# Reshaping a minibinder for a DUF4242 protein

The starting design is a 63-residue minibinder modelled against a DUF4242 domain-containing protein from Bacillales.

Target: LTHGYFIVEANDEAEAKQFLTEADISIQLVKEVRLVGKDLDEVKNGDAHVDYLVTWNIPEGITMDQYLARKKKNSVHYEEVPEVEFKRTDVCEDMSKCICLYNAPDEEAVRRARKAVDTPIDGIEKL

Starting binder: QRLRYDRRGLTPRQARRVERFLRRLEARFGAERVEFFGPAFGPARRRPPFSSLPRLLAELTIR

Here is the predicted structure of the unmutated complex.
Amino acid sequence: LTHGYFIVEANDEAEAKQFLTEADISIQLVKEVRLVGKDLDEVKNGDAHVDYLVTWNIPEGITMDQYLARKKKNSVHYEEVPEVEFKRTDVCEDMSKCICLYNAPDEEAVRRARKAVDTPIDGIEKL
Amino acid sequence: QRLRYDRRGLTPRQARRVERFLRRLEARFGAERVEFFGPAFGPARRRPPFSSLPRLLAELTIR
């Protein structure tokens, strides 16, 4: 059992949600997300290559402000795992889930990086 | 640019279904507005589009 992820930018969010939910493939959820951890210019100007996608189902009670503060505080610890490059995060606006993208030589390196920044893994996919 | 079978994650049938849906998304919303991340799709992906438009994440289960 593995997962794939579509990200779609759309003027009409309701129409896009409907289009995605009417798919003839097994789409589990459709949620609005926000880019965090990198600003838009950093992502647009960076290399598009991504090795790994990590998911975390965020526990109830964590607010977006708490999430962002924690991420900012902990991100310095990526320096402990220099072979891993954090690329970006897309977090659900309802705080239910986030996905984080990385370049890394292997899955174990990604797991070390997540441990260094004290962030759980609920799923990890090699892309 | 096309999705391809990858022994790690997708059967050929699954890959074709995902590719067809990706093409439908790209046709409706624009190729520059759609990303897909999955175990069958290595580094041949398009550069992600980024704008001020609402962004939606959809999770696909691959069995």
């Amino acid at each position: 059992l593995t997962h794939g992820y579509f990200i779609v930018e759309a003027n009409d969010e309701a129409e896009a949600k409907q289009f995605l939910t009417e798919a003839d493939i097994s789409i589990q959820l459709v949620k609005e997300v926000r880019l965090v951890g990198k600003d838009l210019d950093e992502v647009k100007n960076g290399d598009a290559h991504v090795d790994y996608l990590v998911t975390w189902n965020i526990p109830e009670g964590i607010t977006m402000d708490q999430y962002l503060a924690r991420k900012k505080k902990n991100s310095v610890h990526y320096e402990e795992v220099p072979e891993v490059e954090f690329k970006r995060t897309d977090v659900c606006e309802d705080m239910s889930k986030c996905i984080c993208l990385y370049n890394a030589p292997d899955e174990e390196a990604v797991r070390r990086a997540r441990k260094a920044v004290d962030t759980p893994i609920d799923g990890i996919e090699k892309l | 640019q096309r999705l391809r079978y990858d022994r790690r994650g997708l059967t050929p049938r699954q890959a074709r279904r995902v590719e067809r849906f990706l093409r439908r998304l790209e046709a409706r919303f624009g190729a520059e507005r759609v990303e897909f991340f999955g175990p069958a799709f290595g580094p041949a992906r398009r550069r992600p589009p980024f704008s001020s438009l609402p962004r939606l994440l959809a999770e696909l289960t691959i069995r």

The binder's helix rests against target F6, F19 and L20. Its first strand pairs with target Y5 and I7, while its second runs between two target stretches, G4 to V8 and S26 to V33. All structures and outcomes here are computed, so read every binding effect as a prediction.

## Round 1

Q: Is there any binding benefit from R55F+E59D?

A: None; the pair is a large predicted liability. In the starting binder's second strand, R55 forms salt bridges with target E9 and D90, and E59 reaches target Y5 and K97. Phenylalanine removes a charge and aspartate shortens the reach, but the variant has no reliable pose to show which matters.

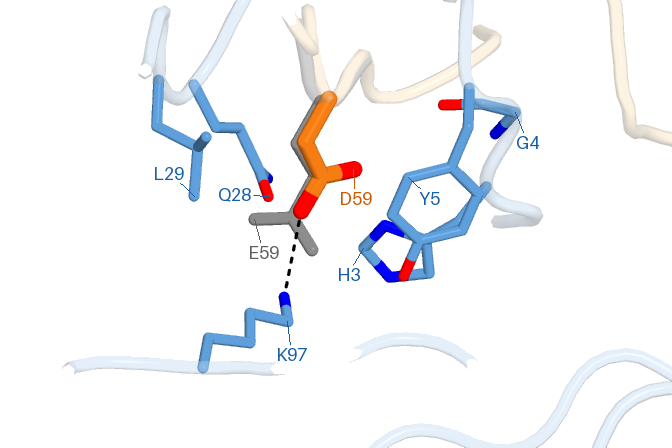
E59D near target Y5 and K97, with the old side chain gray, the new one orange and target residues blue. Each close-up shows one of several predicted models, with close polar atoms joined by dashes; the description keeps to bonds found in a majority of the models.

## Round 2

Q: Can you tell me whether A58P+E59L+I62Y improves or worsens binding?

A: It worsens predicted binding greatly. Binder L59 cannot keep glutamate's hydrogen bond to target Y5 or salt bridge to K97. Binder P58 still bonds to the target's F6 backbone, though proline generally suits strands poorly. These costs may outweigh binder Y62's added contact with target H3 and G4.

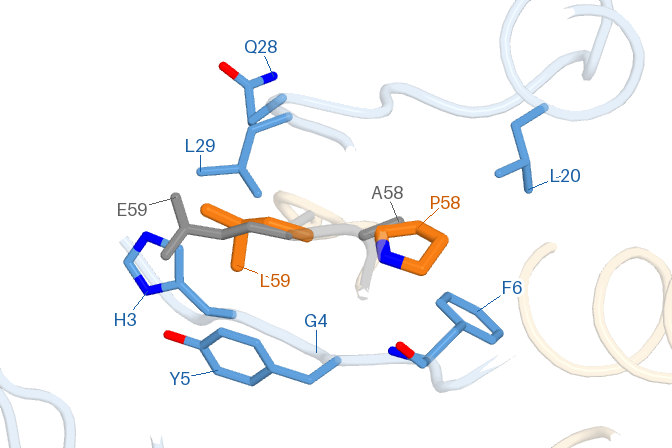
E59L and A58P among target Y5, F6, L20 and Q28.

## Round 3

Q: Could R8I+F50L+R55E weaken the interaction?

A: Yes, it likely weakens it severely, and no dependable pose emerges. Binder R8 only grazes the target, while loop residue F50 lies against target L40, V43 and K44. Glutamate at binder 55 would face the acidic target E9 and D90, so repulsion is a plausible contributor.

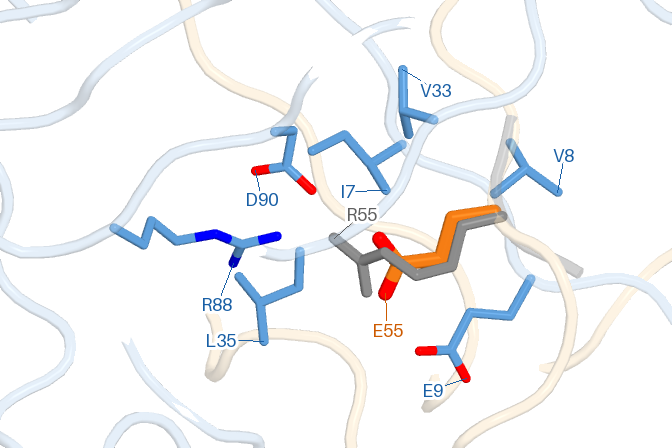
R55E beside target E9, R88 and D90.

## Round 4

Q: Is the binder worse after R33V+L53V+L56K than the best design so far?

A: Yes, it is predicted to bind far worse. Binder loop residues R33 and L53 both contact target E9, the arginine through a salt bridge. Binder L56 sits by target A16, L20 and V30, greasy company for a lysine. Without a trustworthy pose, the cause remains uncertain.

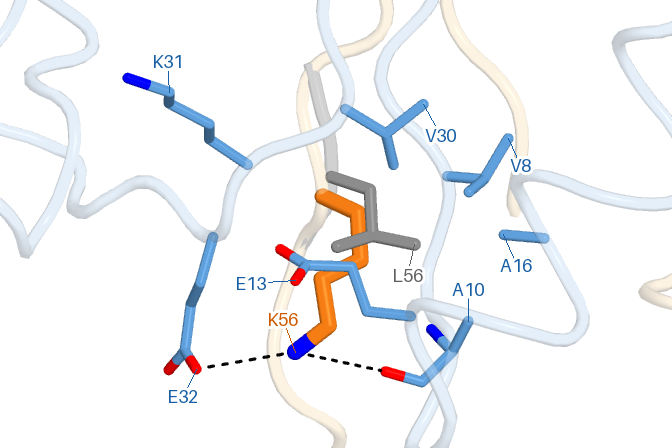
L56K near target V8, A16 and V30.

## Round 5

Q: Does L56I+T61S bring any binding benefit?

A: Yes, a predicted benefit, and both substitutions carry forward. Binder I56 keeps its backbone bond to target V8 but leaves A16 and V30. Binder S61 keeps its backbone bond to target S26 but drops the hydrogen bond to Q28. Isoleucine's branched shape favors strands, which may help; the contacts themselves do not explain the gain.

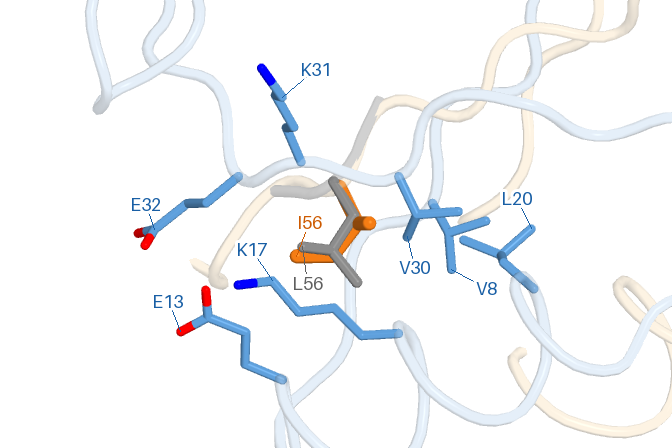
L56I among target V8, E13, K17, L20 and E32.

## Round 6

Q: Does F29T+A58L improve or worsen binding?

A: It worsens it sharply in the prediction. The binder's helical F29 covers target V8, A10, E15, A16 and F19, whereas threonine reaches only F19. Binder L58 adds contact with target V8 and V30, but binder L25 loses target L20. Lost aromatic coverage or crowding between helix and strand could be responsible.

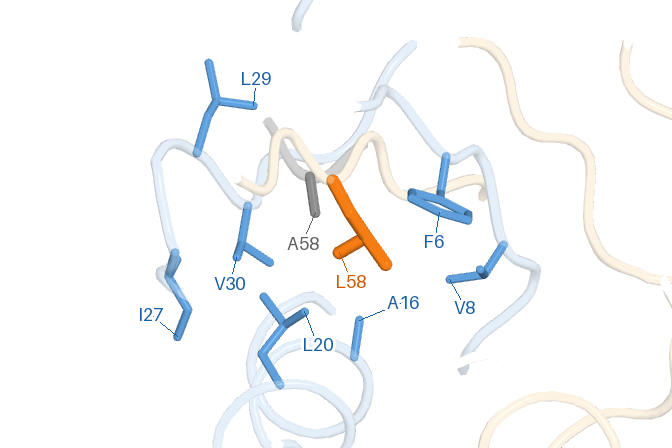
A58L among target F6, V8, L20 and V30.

## Round 7

Q: Might F21N+R55F+A58P weaken the interaction?

A: Yes, a large weakening is expected, with no credible pose. Binder F21 nestles among target F6, F19, L20 and I25, a hydrophobic patch ill suited to asparagine. The other substitutions remove salt bridges and put proline in a paired strand, so any of them could contribute.

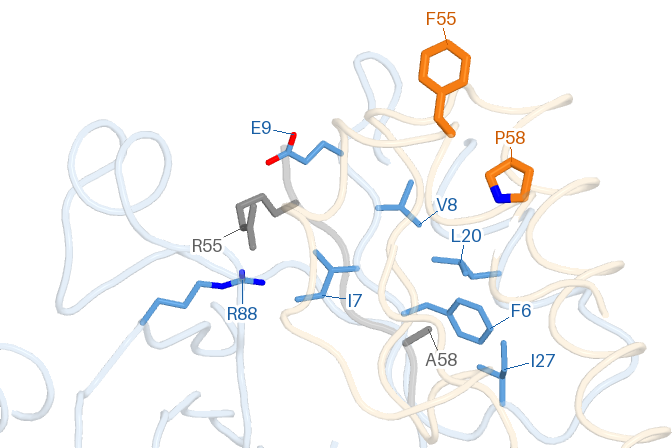
R55F and A58P overlaid on the earlier design's pose, near target F6, E9 and L20.

## Round 8

Q: Does R24P+F29M+L57R leave a worse binder than the best design so far?

A: Yes, far worse by prediction, and its placement is unresolved. Binder R24 and F29 both touch target F19, and proline may disrupt their helix. Arginine at binder 57 would bring charge where leucine meets target Y5, I7, L29, V33 and I99.

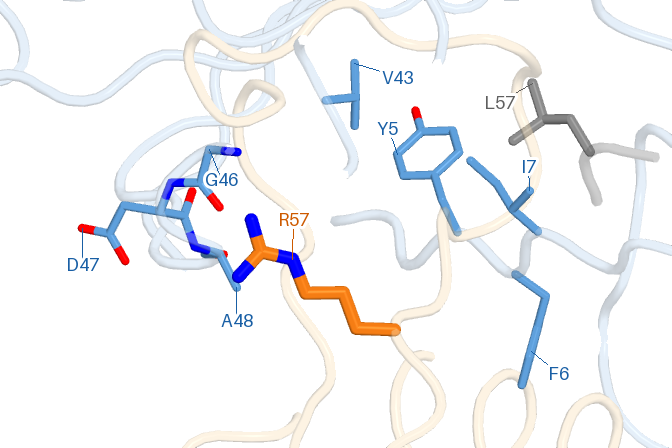
L57R overlaid on the earlier design's pose, near target Y5, F6 and I7.

## Round 9

Q: Is anything gained in binding from E35R+I56M+L60Y?

A: No, it is a major computed liability. Binder E35 loses its salt bridge to target R88, and its replacement shares that residue's charge. Binder M56 shifts from target K17 and L20 toward A10 and D12, while Y60 gives up target S26 and I27. Backbone pairing survives at these positions, suggesting a side-chain problem.

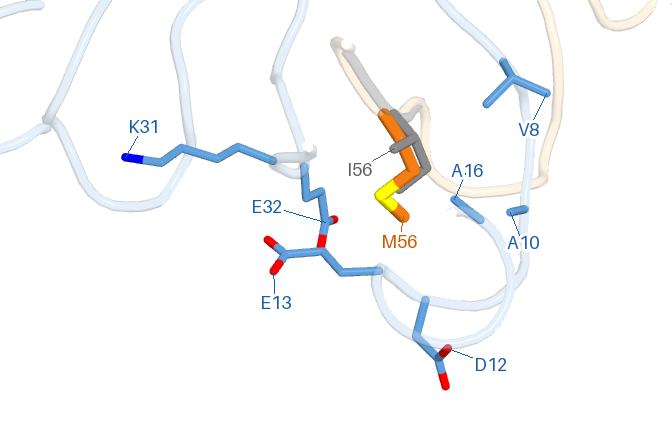
I56M beside target A10, D12, E13 and A16.

## Round 10

Q: Can you say whether P43A+L60A helps or harms binding?

A: It harms predicted binding, though less drastically than the earlier losses. Binder position 43 has no lasting target contact either way. Binder A60 keeps its backbone bond to target G4 and still touches I25, but no longer reaches F6, S26 or I27. Alanine is probably too small here.

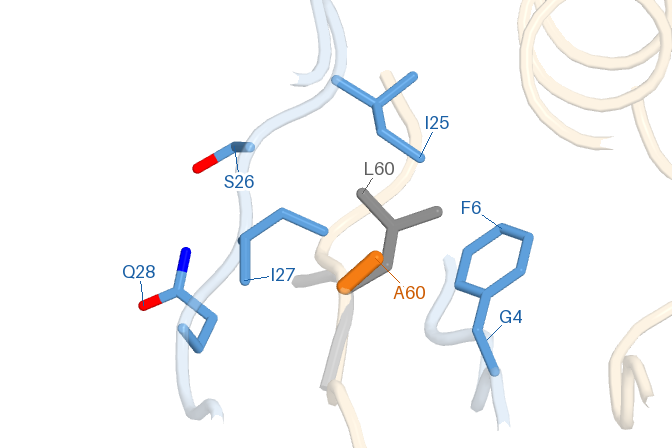
L60A near target G4, F6, I25 and I27.

## Round 11

Q: Could P49L+L60V+I62V weaken the interaction?

A: Unlikely; it should strengthen it, and all three substitutions are kept. Binder V60 holds target F6 and I25 and trades S26 and I27 for L20. Binder V62 gains contact with target I25 and further hydrogen bonding to T2, while loop position 49 remains peripheral. Compact valines may fit this strand end better, though no substitution is tested alone.

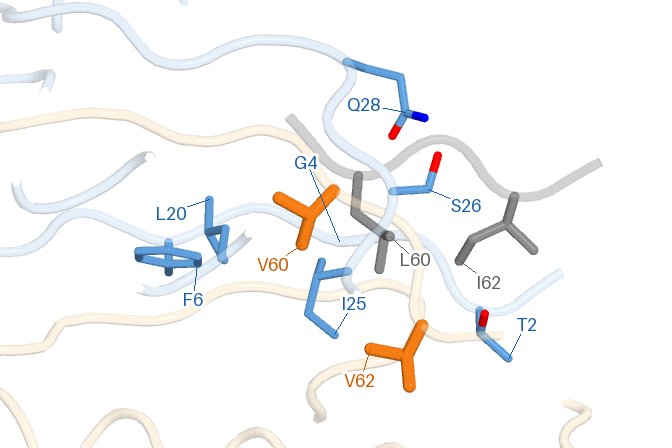
L60V and I62V among target T2, F6, L20 and I25.

## Round 12

Q: Is the binder worse with R28Y+F37L+L57Q than the best design so far?

A: Yes, its modelled binding is much worse. Binder Y28 gains a hydrogen bond to target E15, but in the first strand L37 loses phenylalanine's reach to target I7, L101 and L127. Binder Q57 loses target Y5 and sets a polar amide among hydrophobic residues. Poorer hydrophobic packing is a likely explanation.

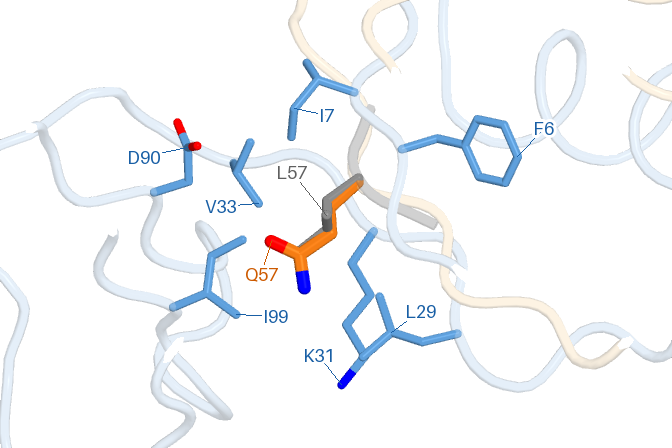
L57Q among target I7, L29, V33 and I99.

## Round 13

Q: Is there a binding benefit from S51A+V60I?

A: None; the predicted cost is large. Binder S51 hydrogen-bonds to target E9, and alanine, lacking a hydroxyl, only brushes it. Binder I60 swaps target L20 for G4, while binder A40 loses its backbone bond to target H3. The missing hydrogen bonds may matter, but the substitutions cannot be separated.

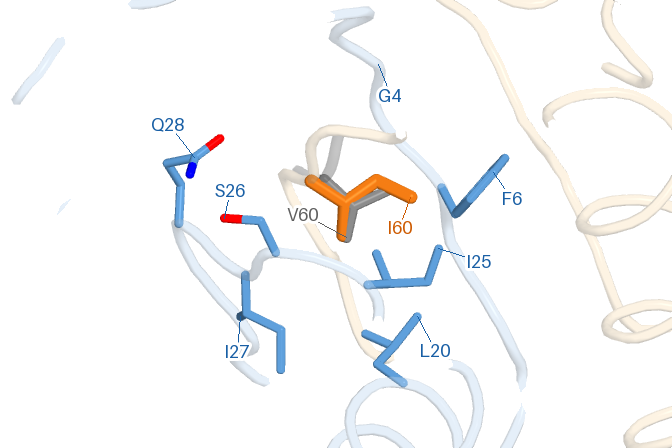
V60I near target G4, F6, L20 and I25.

## Round 14

Q: Will L49P+R55P+I56F improve or worsen binding?

A: It is predicted to worsen it greatly. Binder P49 restores the original residue, which touches target E9. Binder P55 forfeits the salt bridge to target D90. Bulky F56 reaches more of the target, including V30, yet binder F21 and L25 lose target F19, suggesting that the helix is displaced.

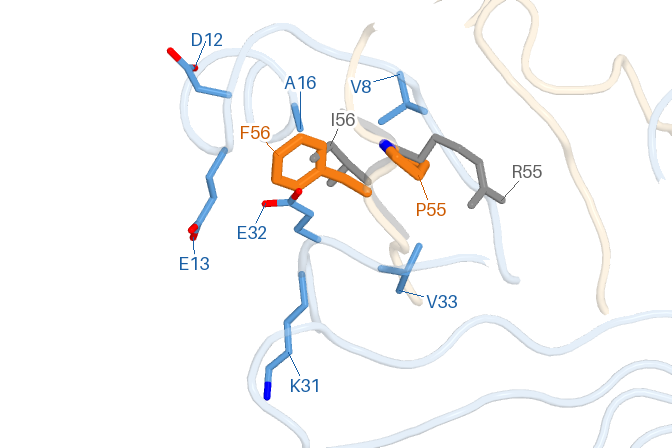
I56F and R55P near target V8, A16, E32 and V33.

## Round 15

Q: Could P39D+E59W weaken the interaction?

A: Yes, probably by a lot. Binder loop residue 39 leaves target H3, and neighboring A40 loses its backbone bond there. Binder W59 gains a hydrogen bond to target H3 but surrenders the Y5 hydrogen bond and K97 salt bridge. The extra bulk apparently cannot make up for these losses.

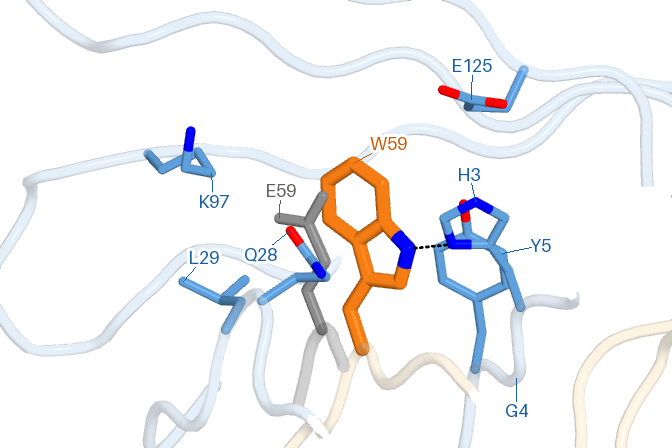
E59W among target H3, Y5, K97 and E125.

## Round 16

Q: Does F36L+A40L+G42A make a worse binder than the best design so far?

A: No, it is predicted to bind better, and the substitutions stay. Binder L36 still touches target F6, L40 keeps alanine's contacts with target T2 and H3, and A42 makes no lasting contact. Elsewhere, binder R20 gains a salt bridge to target D24. Alanine may stiffen the loop relative to glycine, but the local contacts offer no clear explanation.

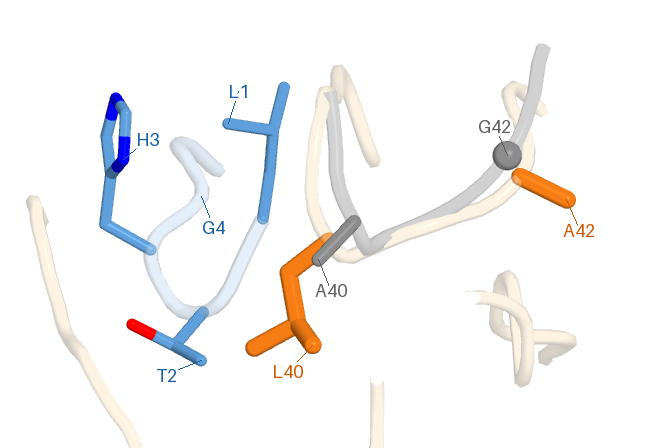
A40L and G42A near target T2 and H3.

## The resulting design

The best design overall carries F36L+A40L+G42A+P49L+L56I+L60V+T61S+I62V. It is predicted to bind far better than the start, with a confidently modelled interface.

Final binder: QRLRYDRRGLTPRQARRVERFLRRLEARFGAERVELFGPLFAPARRRPLFSSLPRILAEVSVR

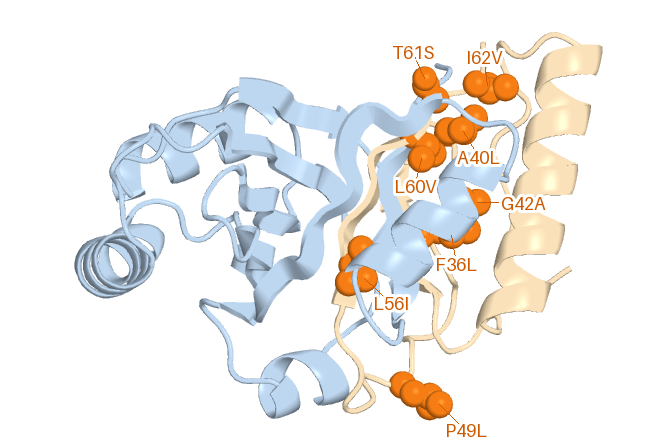
The whole final complex, with the target pale blue, the binder pale orange and side chains that differ from the start as orange spheres.

## What this target wants

The predictions favor intact backbone pairing along binder positions 35 to 38 and 55 to 62, backed by hydrophobic side chains. Binder F21 and F29 cover the patch around target F6, V8 and F19, F37 reaches target L101 and L127, and L57 meets target V33 and I99. Small A58 and branched I56 and V60 suit the second strand.

They also favor matched polar partners: binder R55 with target D90, E35 with target R88, E59 with target Y5 and K97, and R33 and S51 with target E9.

Avoid prolines in the helix or second strand, polar residues at hydrophobic sites, lost salt bridges, and either alanine or tyrosine at binder 60. Since substitutions always come in groups here, each preference is an inference.